Biochemist: The target is excinuclease ABC subunit A from Hyphomicrobiales, possibly a single domain of it: MKSTKIILSAIFAFGFTAAAQADAVPKRTKDFTANYQTLVKDQQASPQVADCIASGYDYVKKSKKYDRLGFTKADIAAAATSDKSAKFSAKDAKKVSAIISVPGEARIKSVGYKWDSITLRCGITRGKLQAIEIVRK

The starting minibinder is: MDIIKYIENNLSKSDPKVYKAVKELLEEALEAVKKGKKYQALGNIFFISNTIAPYPEEYKPVAEYLKKLRKEL

Predicted structure:
């Protein structure tokens, strides 16, 4: 009986399902609205690009690899939208009607705090963000 | 205006974790600007803005400085 409690600990390892949800679009934090407004007003982002980047700031808080994102005014202006309906990515086959791609940099969670060149990708369906990922260049 | 000297001379350390974070992140952002690393500066600026949000009166001059800097980067 007592040593079989370790078997119940294997049931606790079902936390794998929680890790699988780490790539989902994050619940918006209190920071989302302020970041969105700042991106529109100060960085001249379109509403959809601002939604993507502000969601990215919330997403990176739960990332295993990165802890900070940075986008310049030029990157925001260079954001691309693909309006072709497609699977979002190989890892997330969710079908989306548009993909927003924003070039930027992400800080790696480690001693030394190196920055990777990245693309922030946001999948949009019917005007709503449905998928998000950070891709290293 | 030397914003780091302003922080040192005018802001209380009533929340020393916030004070330390704001000063260090802003120093990093300014160094990144000198090196032409605008991405890193802007990443820090957004993080500082979120960090100081609970202290709007004490950190108002820092918030105004960050707004001006954001518009230039």
């Amino acid at each position: 009986m007592k040593s079989t409690k370790i078997i119940l600990s294997a049931i606790f390892a079902f936390g794998f399902t929680a890790a699988a949800q780490a790539d989902a679009v994050p619940k918006r934090t209190k920071d989302f609205t302020a970041n969105y407004q700042t991106l529109v007003k100060d960085q001249q982002a379109s509403p959809q690009v601002a939604d993507c980047i502000a969601s990215g700031y919330d997403y990176v808080k739960k990332s295993k690899k990165y802890d900070r994102l940075g986008f310049t005014k030029a990157d925001i202006a260079a954001a691309a939208t693909s309006d072709k309906s497609a699977k979002f990515s190989a890892k997330d086959a969710k079908k989306v009607s548009a993909i927003i791609s924003v070039p930027g940099e992400a800080r790696i969670k480690s001693v030394g705090y190196k920055w990777d060149s990245i693309t922030l990708r946001c999948g949009i369906t019917r005007g709503k963000l449905q998928a998000i990922e950070i891709v290293r260049k | 205006m030397d914003i780091i000297k302003y922080i040192e001379n005018n802001l209380s350390k009533s929340d020393p974790k916030v004070y330390k974070a704001v000063k260090e992140l802003l120093e990093e952002a300014l160094e990144a600007v000198k090196k032409g690393k605008k991405y890193q500066a802007l990443g820090n600026i957004f993080f500082i803005s979120n960090t100081i949000a609970p202290y709007p009166e004490e950190y108002k001059p820092v918030a105004e400085y960050l707004k001006k800097l954001r518009k230039e980067l």

Where do they meet?

Structural biologist: Mostly along binder helix 3, which lies across target strand residues R68, G70, E105 and W115, loop residue T72, and a helical patch including N35, T38, L39 and Y57. From helix 4, binder R70 forms a salt bridge with target D42. All the structures and outcomes here are computed predictions, unverified by measurement.

Biochemist: Binder I4, in helix 1, has no steady contact with the target. Would you rate I4L as positive, negative or null for affinity?

Structural biologist: Null, most likely, in the prediction. Leucine makes no lasting contact either, and similar hydrophobic residues are probably interchangeable here. The starting sequence remains the working design.

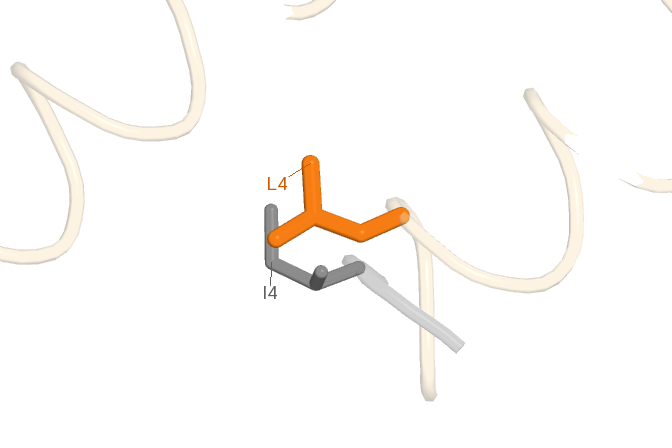
Binder I4L, with the old side chain gray and the new one orange; target residues, blue in other close-ups, are too distant to appear. In every panel, a dashed line is a polar contact in that particular model; a bond that most other predictions lack is treated as absent in the text.

Biochemist: Binder G43, in helix 3, grazes target R68, L69 and G70. Does the G43V mutant lose affinity?

Structural biologist: Yes, a large loss is predicted, and no reliable pose emerges. Glycine probably lets the helix approach the target strand more closely than a branched valine allows.

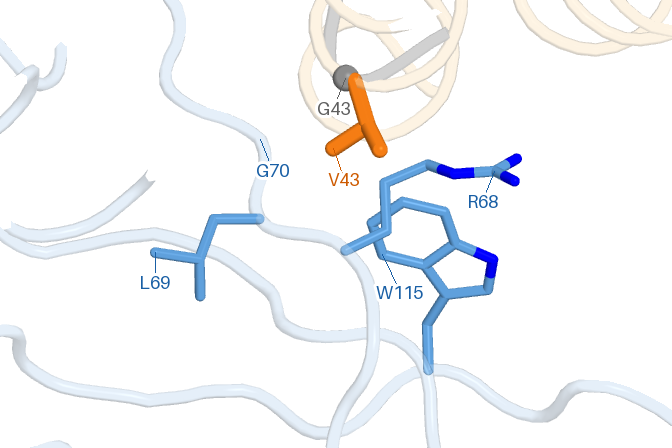
G43V laid onto the earlier pose, beside target R68, L69, G70 and W115.

Biochemist: Binder F46, also in helix 3, rests against target N35, T38, L39 and Y57. Suppose someone swaps in F46G. Is that an upgrade for binding?

Structural biologist: No, a steep predicted downgrade. Glycine holds none of those contacts, and binder R70 loses its salt bridge to target D42, although binder Y39 gains contact with target W115. Removing the ring likely leaves a gap and may loosen the helix.

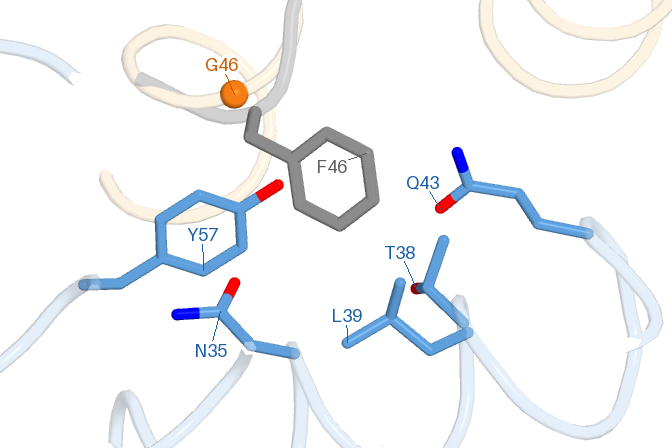
F46G with target N35, T38, L39, Q43 and Y57.

Biochemist: Binder K38, in helix 3, only brushes target T72. Should K38L be considered a gain-of-binding mutant?

Structural biologist: No, predicted binding falls sharply. Leucine brushes the same threonine, so the contacts don't explain the loss.

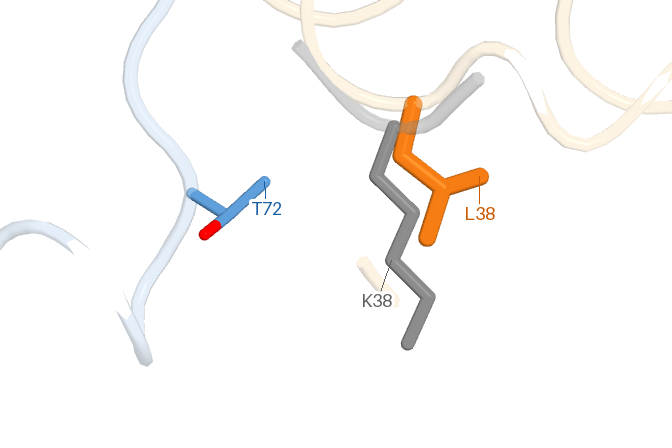
K38L beside target T72.

Biochemist: In helix 2, binder E28 lightly touches target R68 and R107. Is E28S positive, negative or null for affinity?

Structural biologist: Negative, as modelled. Serine has no stable target contact, though binder F47 now leans on target R68. The substitution removes a negative charge that probably complements those arginines.

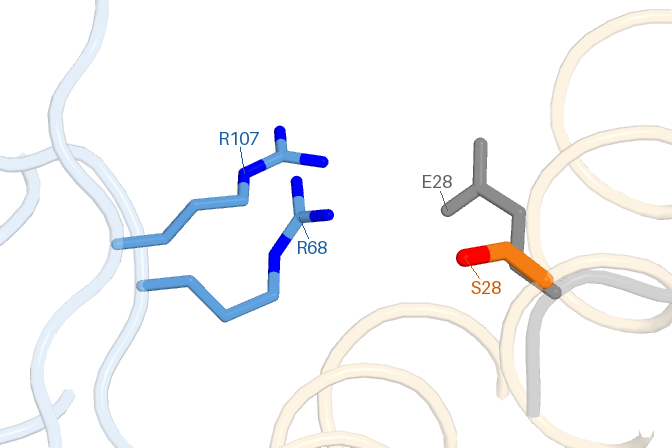
E28S with target R68 and R107.

Biochemist: Binder F47, in helix 3, makes only glancing contact with target R68 in the working design. Does F47K lose affinity?

Structural biologist: No, it gains a great deal of predicted affinity, and F47K enters the working design. Lysine also just skims target R68, so direct contact doesn't account for the gain. In this mutant, binder E28 forms salt bridges with target R68 and R107, so perhaps removing the ring helps those charges pair.

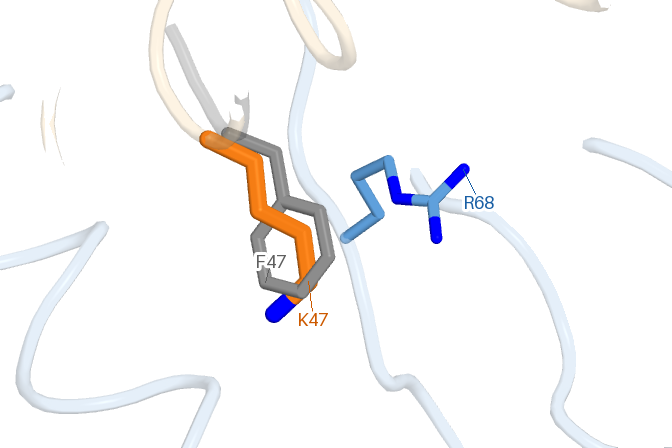
F47K beside target R68.

Biochemist: Binder Y39, in helix 3, now lies against target G70 and E105. Would swapping in Y39P be an upgrade?

Structural biologist: No, a severe downgrade in expected binding, with no dependable pose. Proline removes both the aromatic surface and a backbone hydrogen-bond donor, and either could matter.

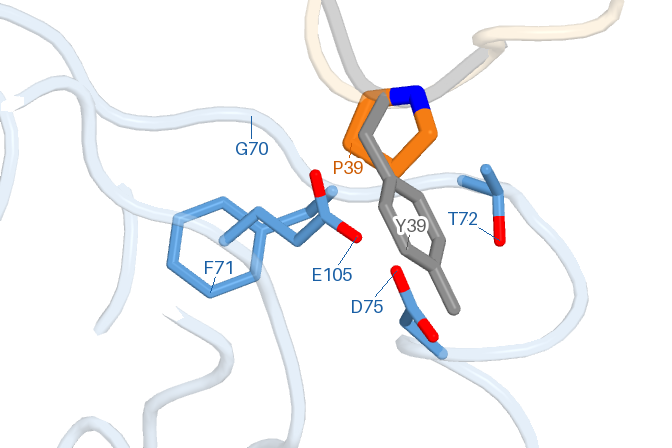
Y39P laid onto the earlier pose, with target G70, F71, T72, D75 and E105.

Biochemist: Binder F46 still covers target N35, T38, L39 and Y57. Should F46A count as a gain of binding?

Structural biologist: No, it loses heavily in the prediction. Alanine keeps no steady contact, the pose shifts, and binder E28 loses its salt bridge to target R68. Since alanine suits helices, the missing side-chain reach is the likelier cause.

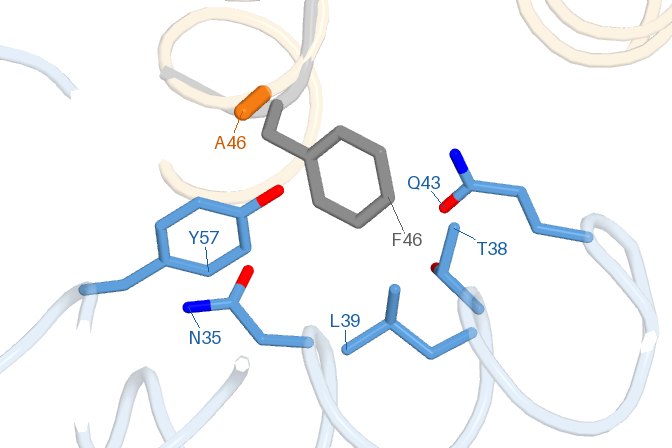
F46A with target N35, T38, L39, Q43 and Y57.

Biochemist: Binder N50, in helix 3, sits against target D31 and hydrogen-bonds to target N35. How do you rate N50Y for affinity?

Structural biologist: Strongly negative, by prediction. The binder can't be placed with confidence. A bulky ring probably doesn't fit where the small amide makes its hydrogen bond.

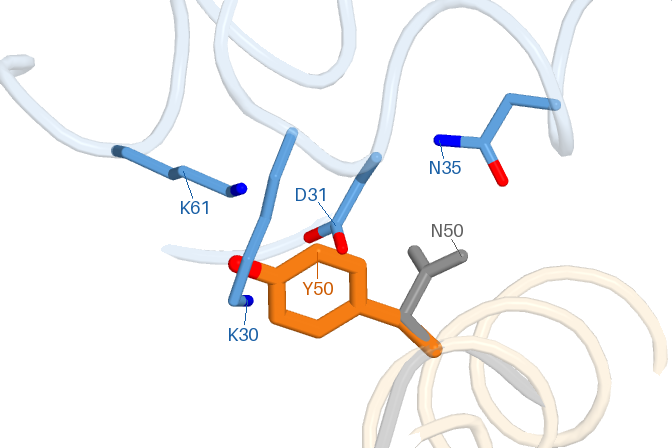
N50Y laid onto the earlier pose, near target K30, D31, N35 and K61.

Biochemist: Back to binder Y39, against target G70 and E105. Does the Y39W mutant lose affinity?

Structural biologist: Yes, predicted affinity is lost. Yet tryptophan keeps that packing and adds a hydrogen bond to target E105, while binder K67 and K71 settle against target D42. The contacts offer no clear explanation, though the larger ring may fit less comfortably.

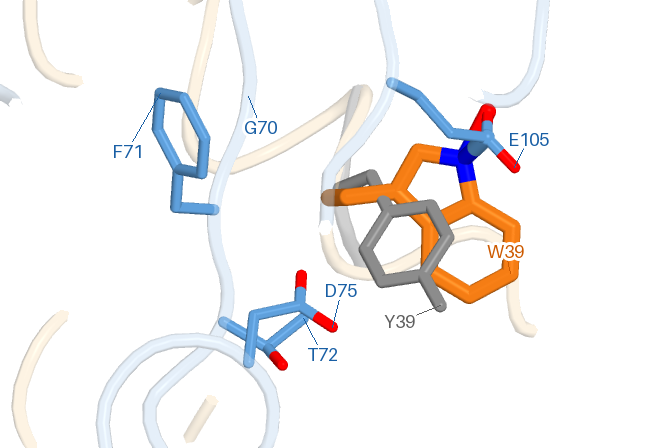
Y39W with target G70, F71, T72, D75 and E105.

Biochemist: Binder E28 now has its salt bridges to target R68 and R107. Suppose someone puts in E28Y. Is that an upgrade?

Structural biologist: No, a major downgrade in computed binding, and the pose is uncertain. Like serine, tyrosine lacks the negative charge these arginines seem to favor, and its bulk may add to the trouble.

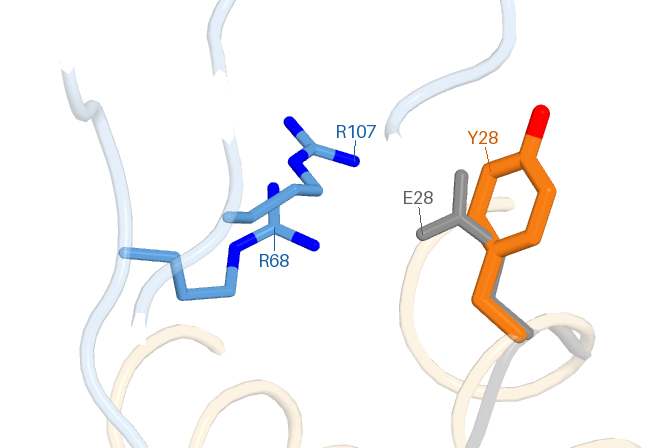
E28Y laid onto the earlier pose, beside target R68 and R107.

Biochemist: What about arginine at binder N50, which meets target D31 and N35? Should N50R be considered a gain of binding?

Structural biologist: No, modelled binding is far weaker, with no convincing pose. Arginine could in principle pair with target D31, but target K30 and K61 are also nearby. Together with the tyrosine result, this suggests a site suited to a compact polar residue.

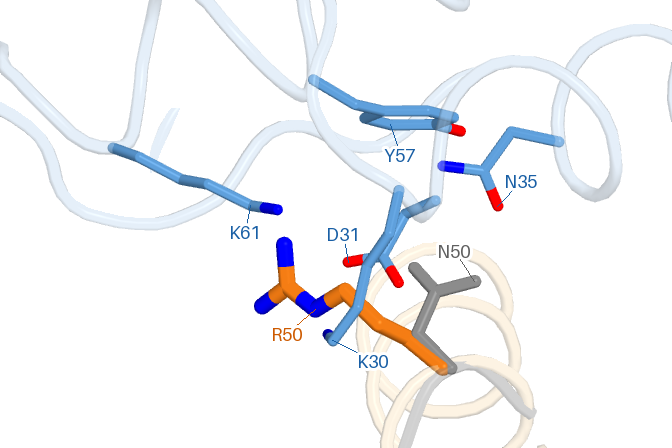
N50R laid onto the earlier pose, near target K30, D31, N35, Y57 and K61.

Biochemist: In helix 4, binder K67 just reaches target D42. Positive, negative or null for K67I?

Structural biologist: Negative for predicted affinity. Isoleucine and binder K71 both press against target D42, but a hydrophobic group is probably a poorer neighbor for that carboxylate than the original lysine.

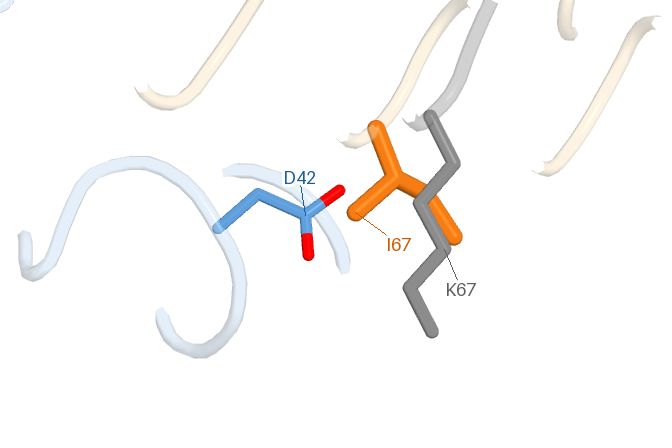
K67I beside target D42.

Biochemist: Binder L25, in helix 2, has marginal contact with target R68. Does L25S lose affinity?

Structural biologist: No, it is predicted to gain, and L25S joins F47K in the working design. Serine hydrogen-bonds to target R68. Binder E28 adds a hydrogen bond to target W115, while binder Y39 bonds to target D75 and nestles against target G104. The small hydroxyl offers the arginine a polar partner and may let the neighboring residues seat better.

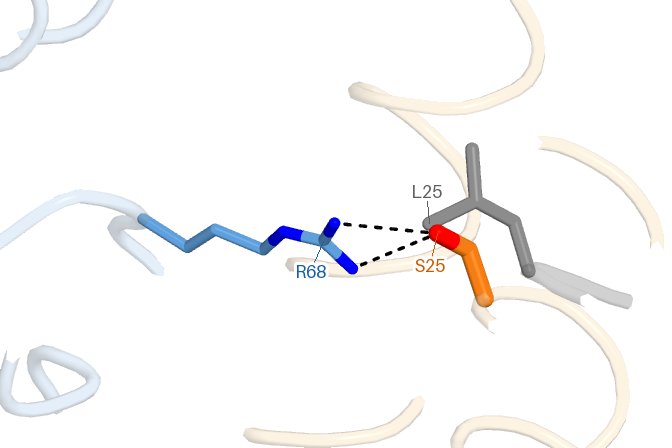
L25S beside target R68.

Biochemist: Binder F46 now spans target N35, T38, L39, Q43 and Y57. Would F46Q be an upgrade for binding?

Structural biologist: No, more of a wash in the prediction, so phenylalanine stays. Glutamine hydrogen-bonds to target N35 and contacts target Y57, while binder E28 loses its bond to target W115 and binder R70 its salt bridge to target D42. Unlike glycine or alanine, glutamine reaches this partly polar patch, and its hydrogen bond may offset the losses.

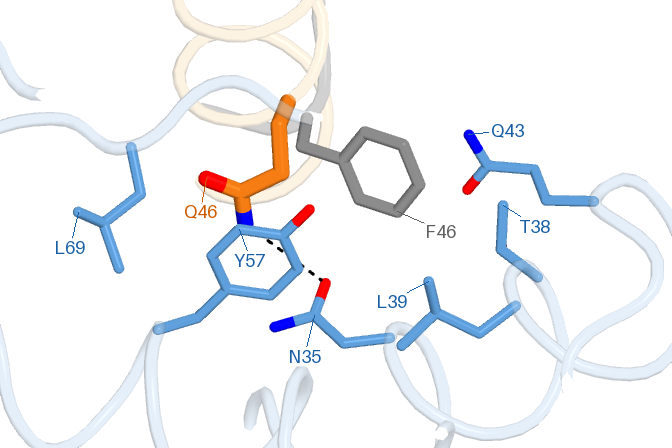
F46Q with target N35, T38, L39, Q43, Y57 and L69.

Biochemist: For the same phenylalanine on the same patch, should F46Y be considered a gain-of-binding substitution?

Structural biologist: No, expected binding is about the same, and the working design is unchanged. Tyrosine covers target N35, T38, L39 and Y57. Its ring apparently does the same job, with little benefit from the hydroxyl.

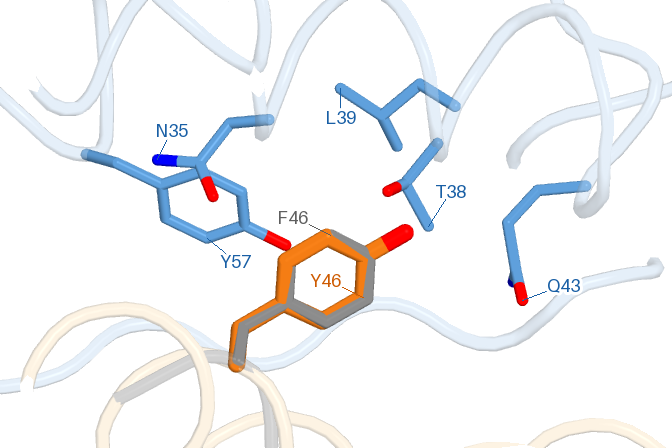
F46Y with target N35, T38, L39, Q43 and Y57.

Biochemist: Binder G43 now lightly meets target L69, G70 and W115. How would you rate G43S?

Structural biologist: Very negative for computed affinity. Serine hydrogen-bonds to target R68 and lies against target W115, and binder K38, Y39 and Q40 gain contacts with target T72, W115 and R107, respectively. But binder S25 loses its bond to target R68, and binder E28 loses its links to target R107 and W115. As with valine, crowding is plausible: even a small side chain seems to disturb the helix 2 contacts.

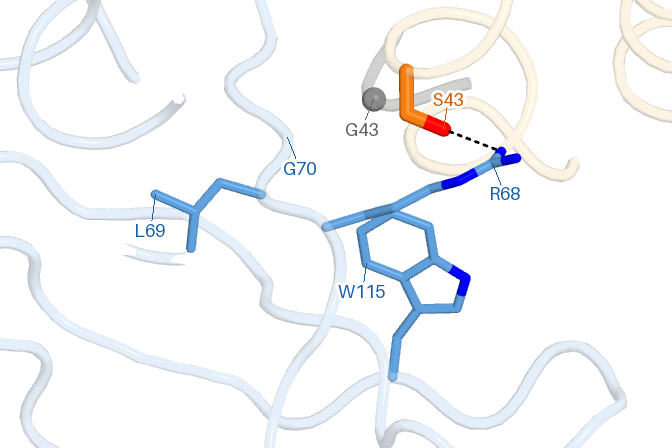
G43S with target R68, L69, G70 and W115.

Biochemist: Binder N44, in helix 3, hydrogen-bonds to target R68. Does the N44Q mutant lose affinity?

Structural biologist: Yes, the predicted loss is large. The binder takes a different pose, where glutamine merely grazes target Y113. The extra methylene probably puts the amide out of position for the arginine.

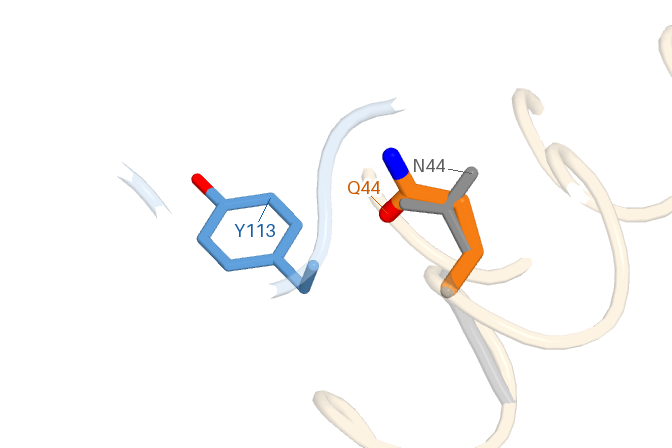
N44Q near target Y113, with the old binder laid onto the new pose.

Biochemist: Which design comes out best overall?

Structural biologist: The one carrying L25S and F47K. It ranks far above the start, with a confidently predicted interface: MDIIKYIENNLSKSDPKVYKAVKESLEEALEAVKKGKKYQALGNIFKISNTIAPYPEEYKPVAEYLKKLRKEL

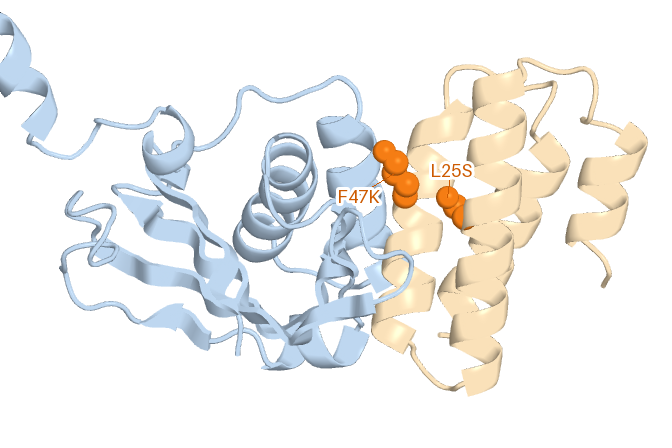
The whole final complex, with the target pale blue, the binder pale orange, and the substituted binder side chains S25 and K47 as orange spheres.

Biochemist: So what does this target want from a binder?

Structural biologist: The predictions favor well-placed polar partners around target R68: serine at binder position 25, asparagine at 44, and a glutamate at 28 that also pairs with target R107. Lysine is strongly preferred to phenylalanine at binder position 47, though the reason is uncertain.

Along binder helix 3, they favor tyrosine at 39, glycine at 43 and a compact asparagine at 50. Position 46 needs enough reach to meet the target's helical patch, which phenylalanine, tyrosine or glutamine provides. Binder Q40, L42 and R70 also contribute contacts, but no substitution tests them.

The predictions argue against adding a side chain at binder position 43, shrinking 46 to alanine or glycine, enlarging 44 or 50, putting proline or tryptophan at 39, removing the charge at 28, or trading the lysines at 38 and 67 for hydrophobic residues. At this site, size and charge appear to matter more than simply adding contacts.